# Side-chain changes in a minibinder against a Desulfovibrio cation transporter

A phenylalanine on a strand of the target, a cation transporter from Desulfovibrio, marks a site that combines hydrophobic helical surfaces with arginine-rich strands. The sequence used may be a single domain of the protein. The binder has 69 residues and meets it with two helices and a C-terminal loop. All structures and outcomes here are computed predictions, plausible but untested by experiment.

Target sequence: MNTLHLLRYVRSFVDGRVRIRHPALRNGSVAALAETRLKAIAGVNAVECNPISGSVLILYDSKAIPKERLFAIGEAWAVYLDKVRGGKPADVPEF

Starting binder: SPAEEIRKFGDFMALVTEEYLESLRKMRKNGASEREQRELFLTVRRFRLRALRNTIRQVFLGETNPDDD

Co-folded model of the target and the binder:
Amino acid sequence: MNTLHLLRYVRSFVDGRVRIRHPALRNGSVAALAETRLKAIAGVNAVECNPISGSVLILYDSKAIPKERLFAIGEAWAVYLDKVRGGKPADVPEF
Amino acid sequence: SPAEEIRKFGDFMALVTEEYLESLRKMRKNGASEREQRELFLTVRRFRLRALRNTIRQVFLGETNPDDD
Repeated sequence: MNTLHLLRYVRSFVDGRVRIRHPALRNGSVAALAETRLKAIAGVNAVECNPISGSVLILYDSKAIPKERLFAIGEAWAVYLDKVRGGKPADVPEF
Repeated sequence: SPAEEIRKFGDFMALVTEEYLESLRKMRKNGASEREQRELFLTVRRFRLRALRNTIRQVFLGETNPDDD
């Protein structure tokens, strides 16, 4: 059941700029993967990870990414990061 | 413009409300406990309050992002 997992991890949000914090992002390999994959999404302008705090800052063009797609991306990544934190097998989200 | 930023915030919060109500409907249909339903409500409320505070700070105080890093 979808329970809006993404919202648990949002630390700050304004249109076009979101900061997420998740314990799994304190692993440098996980952070690098997230940075690479999120940067590849059309409309994402910048992705900046901080593995010390486990945060990622995402700058995006809100005109290029419909709000529904933003939710779908965020939910998929929140589920992925939860599985990684739990030591469970997880497929990297694709968008 | 400040007016446009407030409008965009409102549009996004309307989407959050729609997603919350749908998630809650599914939880109730699937027999989710009162605790699980309350947890969802509190998570959404926390997000909305933070997002509102962030938008007010950006629009009225010129801050780029009041963040935790």

Each variant is made from, and compared with, the reference: the best design so far, initially the starting binder. Every change is in the binder.

## The helical face and the acidic tail

Changing Phe12 to Met in helix 1 and Asn65 to Asp in the tail is predicted to reduce affinity. Phe12 lies against target Phe13, Lys67, Leu70 and Phe71, whereas methionine keeps only Phe13. Asp65 gives up the hydrogen bond to target Arg17, and binder Lys8 loses its salt bridge to target Asp15. Either change could be responsible.

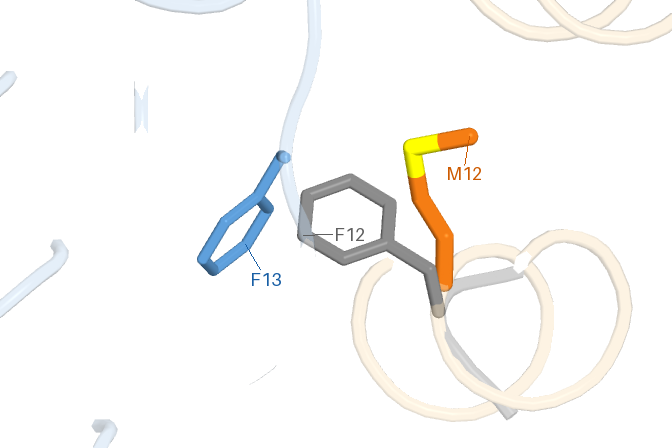
Phe12 to Met beside target Phe13, with the old binder laid onto the new pose, the old side chain gray, the new one orange and the target blue. Here and below, any dashes link polar atoms that lie close in one sampled model; the discussion ignores those that don't recur across predictions.

For the binder carrying Ser23 to Tyr in helix 1 and Asp67 to Gln in the tail, modelled association is strongly disfavored. In the reference, Ser23 grazes target Asn2 and Leu4, and Asp67 pairs with target Arg19. The variant cannot be placed reliably, so crowding by tyrosine and loss of the charge pair are only possible causes.

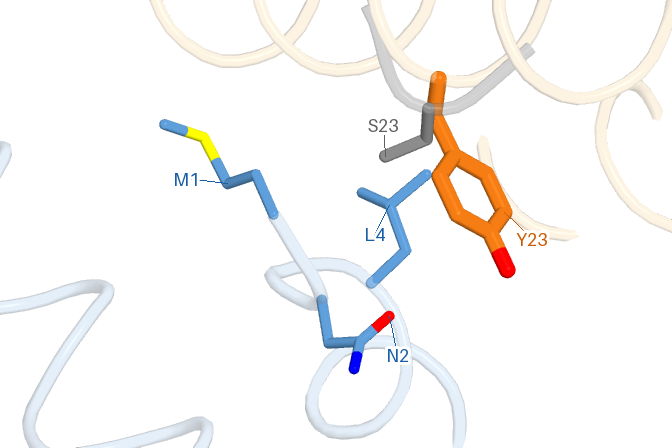
Ser23 to Tyr, with target Met1, Asn2 and Leu4.

Asp67 to Trp alone is computed to be affinity-neutral and is not kept. The salt bridge disappears, but the indole rests against target Arg19, Glu48 and Leu57, and binder Pro66 replaces Asn65 against target Arg17. Added packing may offset the lost polar contacts.

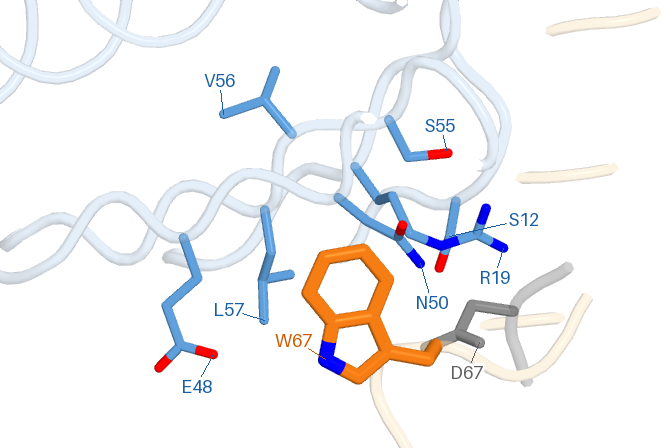
Asp67 to Trp, with target residues including Arg19, Glu48 and Leu57.

Phe47 to Tyr in helix 2, with Asp68 to Arg in the tail, is predicted to reduce affinity sharply. Phe47 sits among target Leu7, Val10 and Phe13, and the Asp68 backbone hydrogen-bonds to target Arg21. No trustworthy arrangement emerges for the variant. A hydroxyl in a nonpolar patch and a positive charge near arginines are both plausible liabilities.

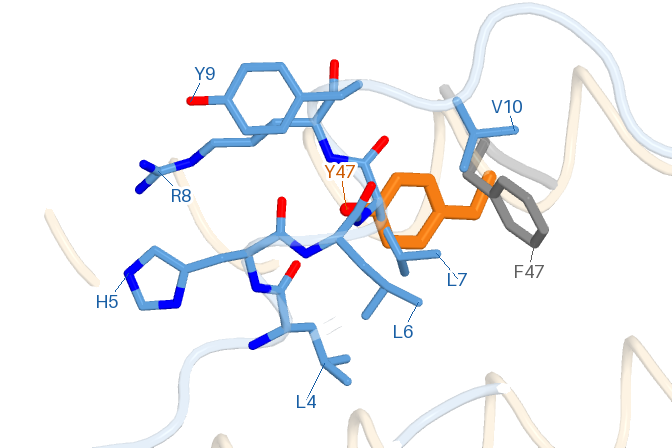
Phe47 to Tyr, laid onto the earlier design's pose, with target Leu4 through Val10.

With Ala51 to Gln and Gln58 to Asn, both in helix 2, association is expected to be disfavored. Gln51 retains alanine's contact with target Phe13, hydrogen-bonds to its backbone and reaches target Ser12. However, the shorter Asn58 leaves target Val14, and binder Phe47 separates from target Phe13. The lost packing may outweigh the new bond.

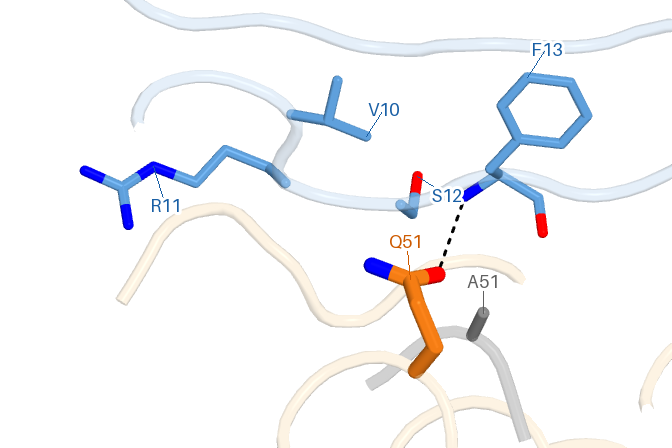
Ala51 to Gln, with target Val10, Arg11, Ser12 and Phe13.

The prediction for Asn30 to Arg in helix 1 and Arg50 to Glu in helix 2 is affinity-neutral. Neither residue at position 30 engages the target consistently. Glu50 removes a positive charge near target Arg11 but forfeits a hydrogen bond to the target Val10 backbone. Binder Arg46 picks up backbone bonds to target Leu7 and Val10, perhaps compensating.

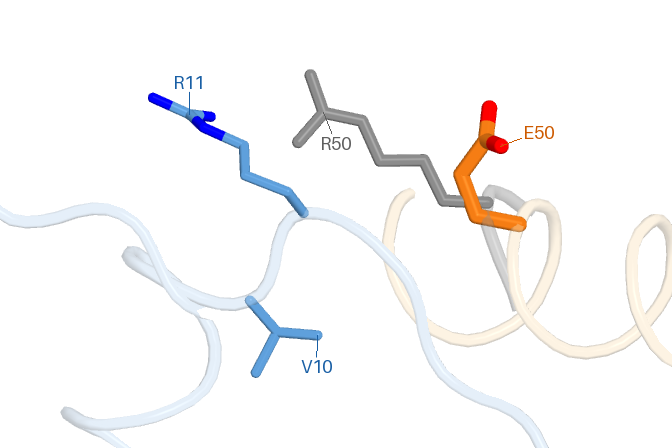
Arg50 to Glu, with target Val10 and Arg11.

Val44 to Ile in helix 2, together with Asp67 to Glu, is predicted to lower affinity. Isoleucine settles against target Leu4, which valine only brushes. Glu67 preserves the salt bridge to target Arg19, but neither it nor binder Asp69 still packs against that residue, and binder Asn65 loses its packing with target Arg17. Charge alone seems insufficient to seat the tail.

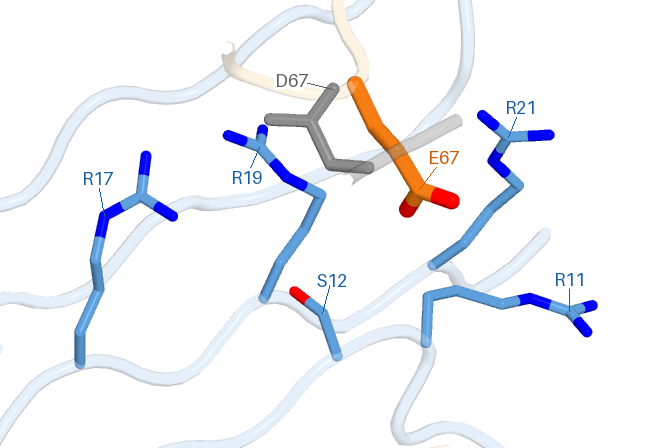
Asp67 to Glu, with target residues including Arg17, Arg19 and Arg21.

## The hydrophobic patch around target Phe13

For the binder carrying Phe12 to Leu and Phe47 to Leu, computed association is disfavored. Leu12 only skims target Val10, Arg11 and Phe13, while Leu47 meets target Leu7 and Arg8 and loses Val10 and Phe13. The binder shifts, and its Lys8 parts from target Asp15. Two smaller aliphatic side chains apparently cannot fill the space that the rings occupy.

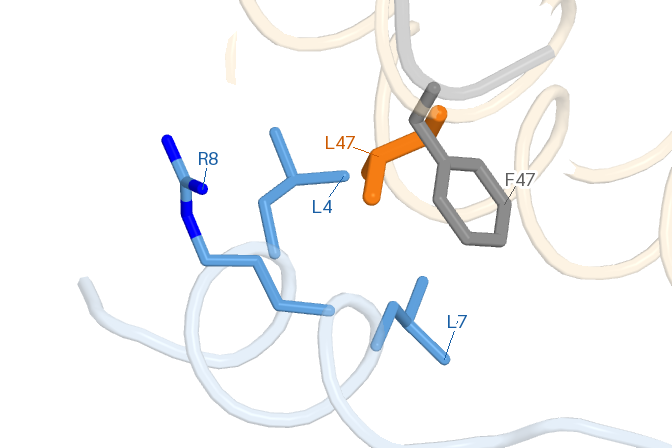
Phe47 to Leu, with the old binder laid onto the new pose, beside target Leu4, Leu7 and Arg8.

Phe47 to Glu alone is modelled as strongly affinity-reducing. Like leucine, glutamate contacts target Leu7 and Arg8 and leaves Val10 and Phe13. The binder again moves, drawing its Phe12 away from target Lys67 and Leu70. This variant isolates position 47 and suggests that a carboxylate is a poor substitute for a large nonpolar ring here.

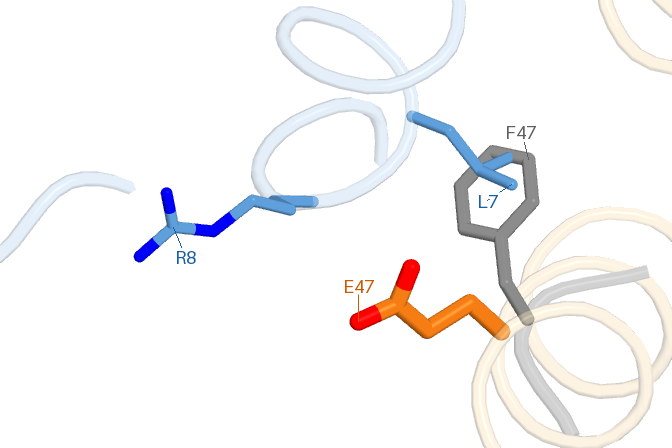
Phe47 to Glu, with the old binder laid onto the new pose, beside target Leu7 and Arg8.

## The tail and the face of helix 1

Glu5 to Gln in helix 1, with Asp67 to Pro, is predicted to enhance affinity, and this variant becomes the reference. Position 5 has no lasting target contact before or after. Pro67 gives up the salt bridge and only grazes target Arg19, but binder Pro66 now lies against target Arg17 and binder Lys8 hydrogen-bonds to target Ser62. Proline may stiffen the tail in a useful shape, although the two changes are not separated.

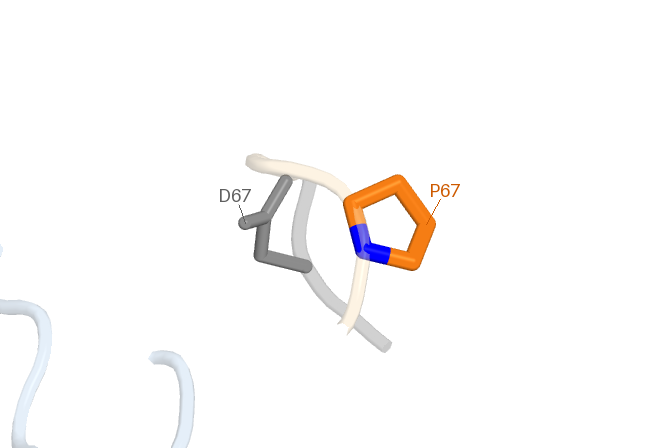
Asp67 to Pro, with the old binder laid onto the new pose and no target residue near enough to draw.

With Leu15 to Tyr in helix 1, predicted association is favored over the reference, and the change is carried forward. Tyrosine meets the same target residues as leucine: Lys67, Glu68 and Phe71. Its ring and hydroxyl may better suit this mixed aromatic and charged surface. The tail also gains hydrogen bonds, from the Pro66 backbone to target Arg19 and from Asp68 to target Asn50.

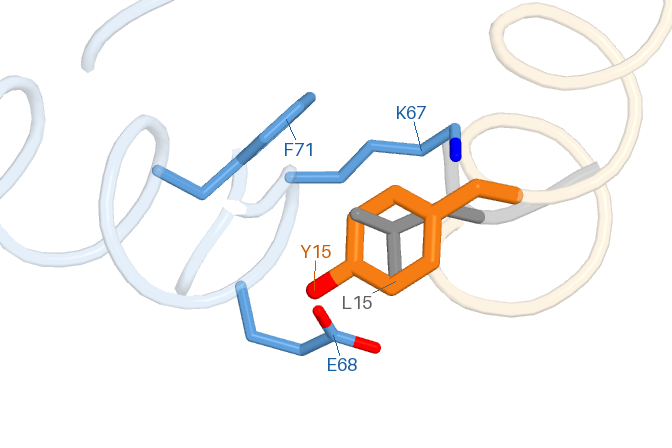
Leu15 to Tyr, with target Lys67, Glu68 and Phe71.

Glu19 to Leu, a turn further along helix 1, is computed to be affinity-neutral and is not retained. Leucine stays against target Leu4 and exchanges a hydrogen bond to target Thr3 for contact with target Phe71. Binder Leu40, Arg50 and Ala51 lose contacts, which may cancel any gain.

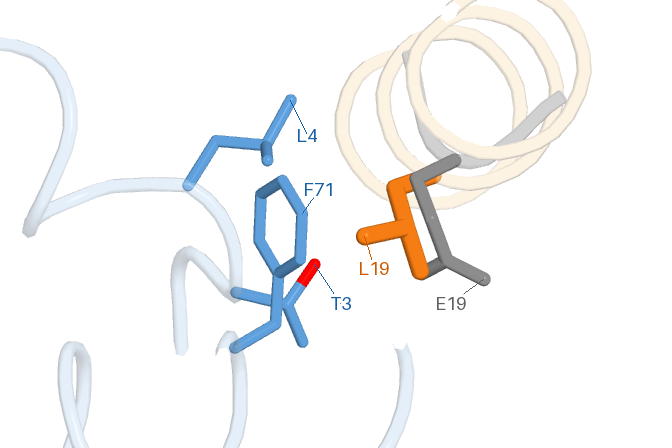
Glu19 to Leu, with target Thr3, Leu4 and Phe71.

Phe12 to Met, now paired with Asn54 to Asp in helix 2, is predicted to enhance affinity, and both changes enter the reference. Met12 loses target Leu70 but here holds Phe13, Lys67 and Phe71. Asp54, like asparagine, touches target Ser12 and hydrogen-bonds to the target Phe13 backbone. Binder Arg53 gains a bond to the target Arg11 backbone, while binder Lys8 loses its salt bridge to target Asp15.

Added negative charge may suit these basic strands, but neither change can be credited alone. The contrast with the earlier Met12 variant suggests that the outcome depends on the accompanying sequence.

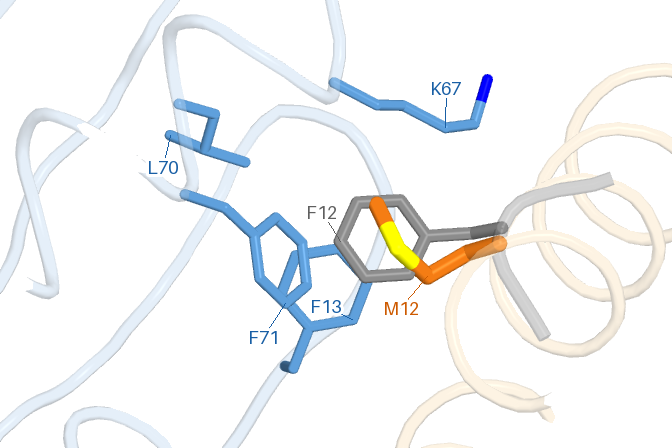
Phe12 to Met, with target Phe13, Lys67, Leu70 and Phe71.

## The target's N-terminal segment and the periphery

For the binder carrying Glu19 to Leu and Ser23 to Lys, modelled association is on par with the reference. Leu19 again adds target Phe71 to its contact with target Leu4. Lys23 also leans on Leu4 but lacks serine's hydrogen bond to the target Asn2 backbone. The trade appears even, and neither change is kept.

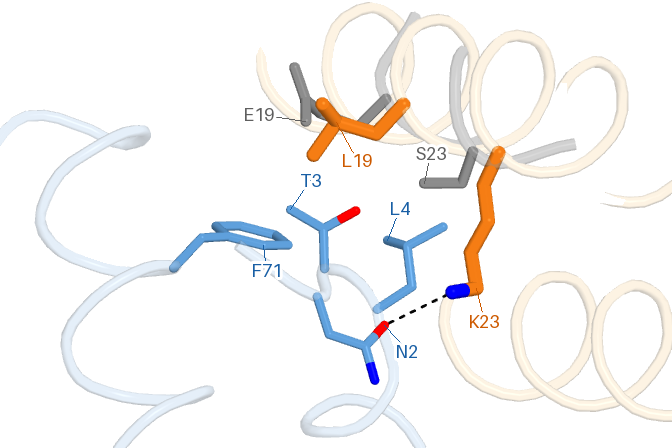
Ser23 to Lys and Glu19 to Leu, with target Asn2, Thr3, Leu4 and Phe71.

The prediction for Leu40 to Phe in helix 2 is affinity-neutral. Both side chains rest against target Leu4, and the larger ring finds no additional partner.

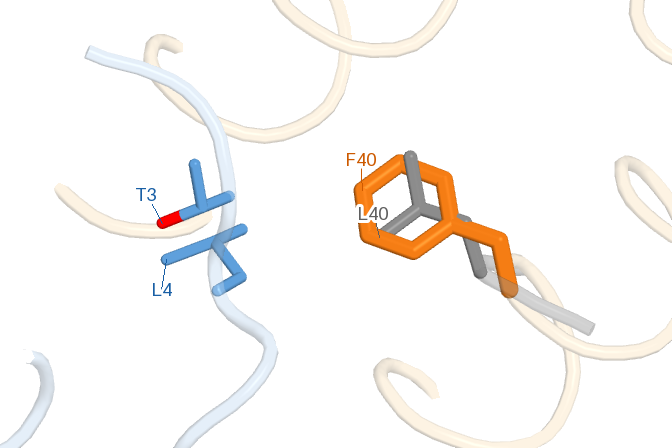
Leu40 to Phe, with target Thr3 and Leu4.

Leu40 to Ile is predicted to preserve affinity. The branched isomer maintains the contact with target Leu4, so this position seems to accept several hydrophobic shapes. Leucine remains in the reference.

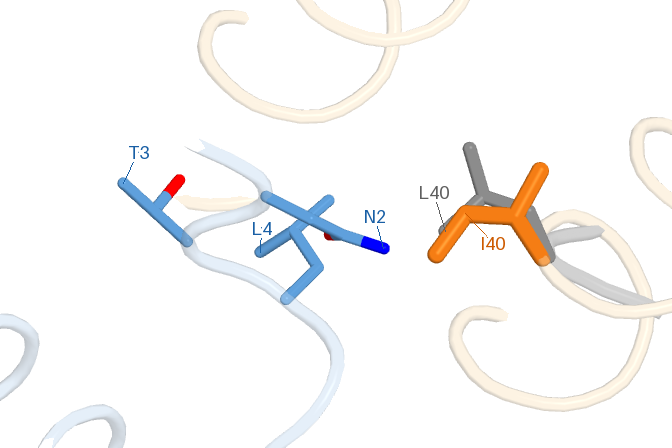
Leu40 to Ile, with target Asn2, Thr3 and Leu4.

With Lys8 to Gly in helix 1 and Thr43 to Ile in helix 2, association is expected to match the reference, which stays unchanged. Glycine loses most of the contact with target Asp15, although binder Gln5 now hydrogen-bonds to that residue's backbone, possibly making up for it. Ile43 covers target Leu7 and Arg8, as threonine does.

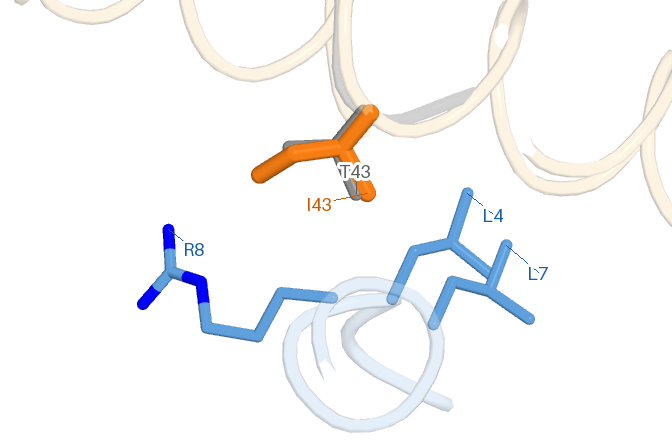
Thr43 to Ile, with target Leu4, Leu7 and Arg8.

Lys29 to Glu in helix 1 is computed to be affinity-neutral and is not adopted. Neither side chain makes a persistent contact with the target, which probably explains why reversing the charge matters little.

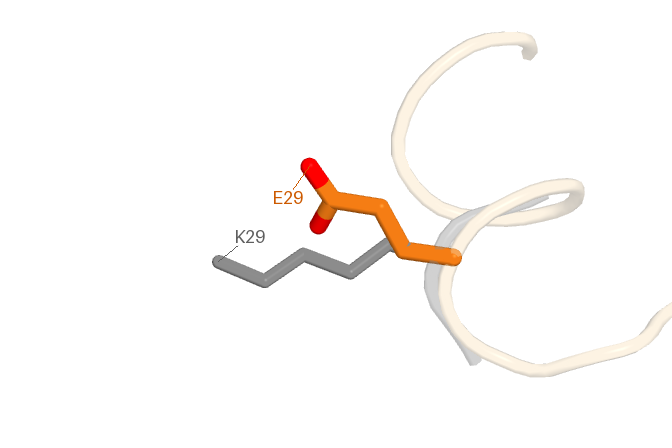
Lys29 to Glu, with no target residue near enough to draw.

## The whole interface

The best design carries Glu5 to Gln, Phe12 to Met, Leu15 to Tyr, Asn54 to Asp and Asp67 to Pro. It is predicted to bind far better than the starting binder, and its interface is modelled with confidence.

Final binder: SPAEQIRKFGDMMAYVTEEYLESLRKMRKNGASEREQRELFLTVRRFRLRALRDTIRQVFLGETNPPDD

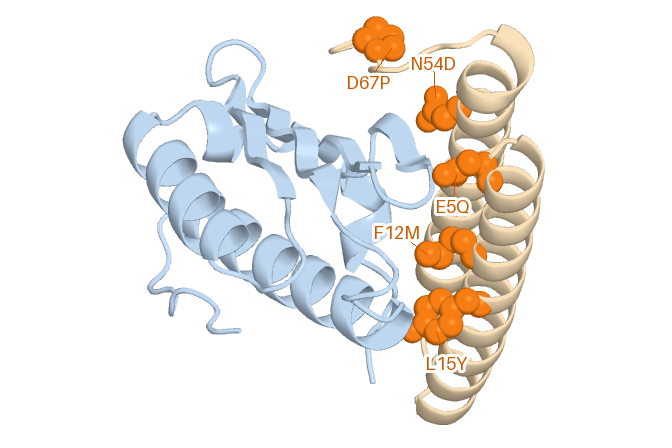
The final complex, with the target pale blue, the binder pale orange and side chains that differ from the start as orange spheres.

The predictions favor a hydrophobic core in which binder Phe47 covers target Leu7, Val10 and Phe13. Beside it, position 12 needs a nonpolar side chain that spans target Phe13, Lys67 and Phe71, as phenylalanine does and methionine can in a suitable sequence. Tyrosine is preferred to leucine at position 15, with binder Val16 also against target Phe71.

Along the target's strands, the favored design forms hydrogen bonds from binder Arg50, Arg53 and Asp54 to the target backbone. Its tail combines prolines at 66 and 67 with acidic residues, Glu63 pairing with target Arg17 and Asp68 with target Arg19 and Arg21. A salt bridge from position 67 itself appears dispensable, and binder positions 19, 29 and 40 tolerate the replacements tried.

The predictions argue most clearly against a negative charge at position 47, and every variant lacking Phe47 fares worse. Leucine at 12, tyrosine at 23, a shorter side chain at 58 and arginine at 68 are also best avoided, with less certainty because each appears only alongside another change.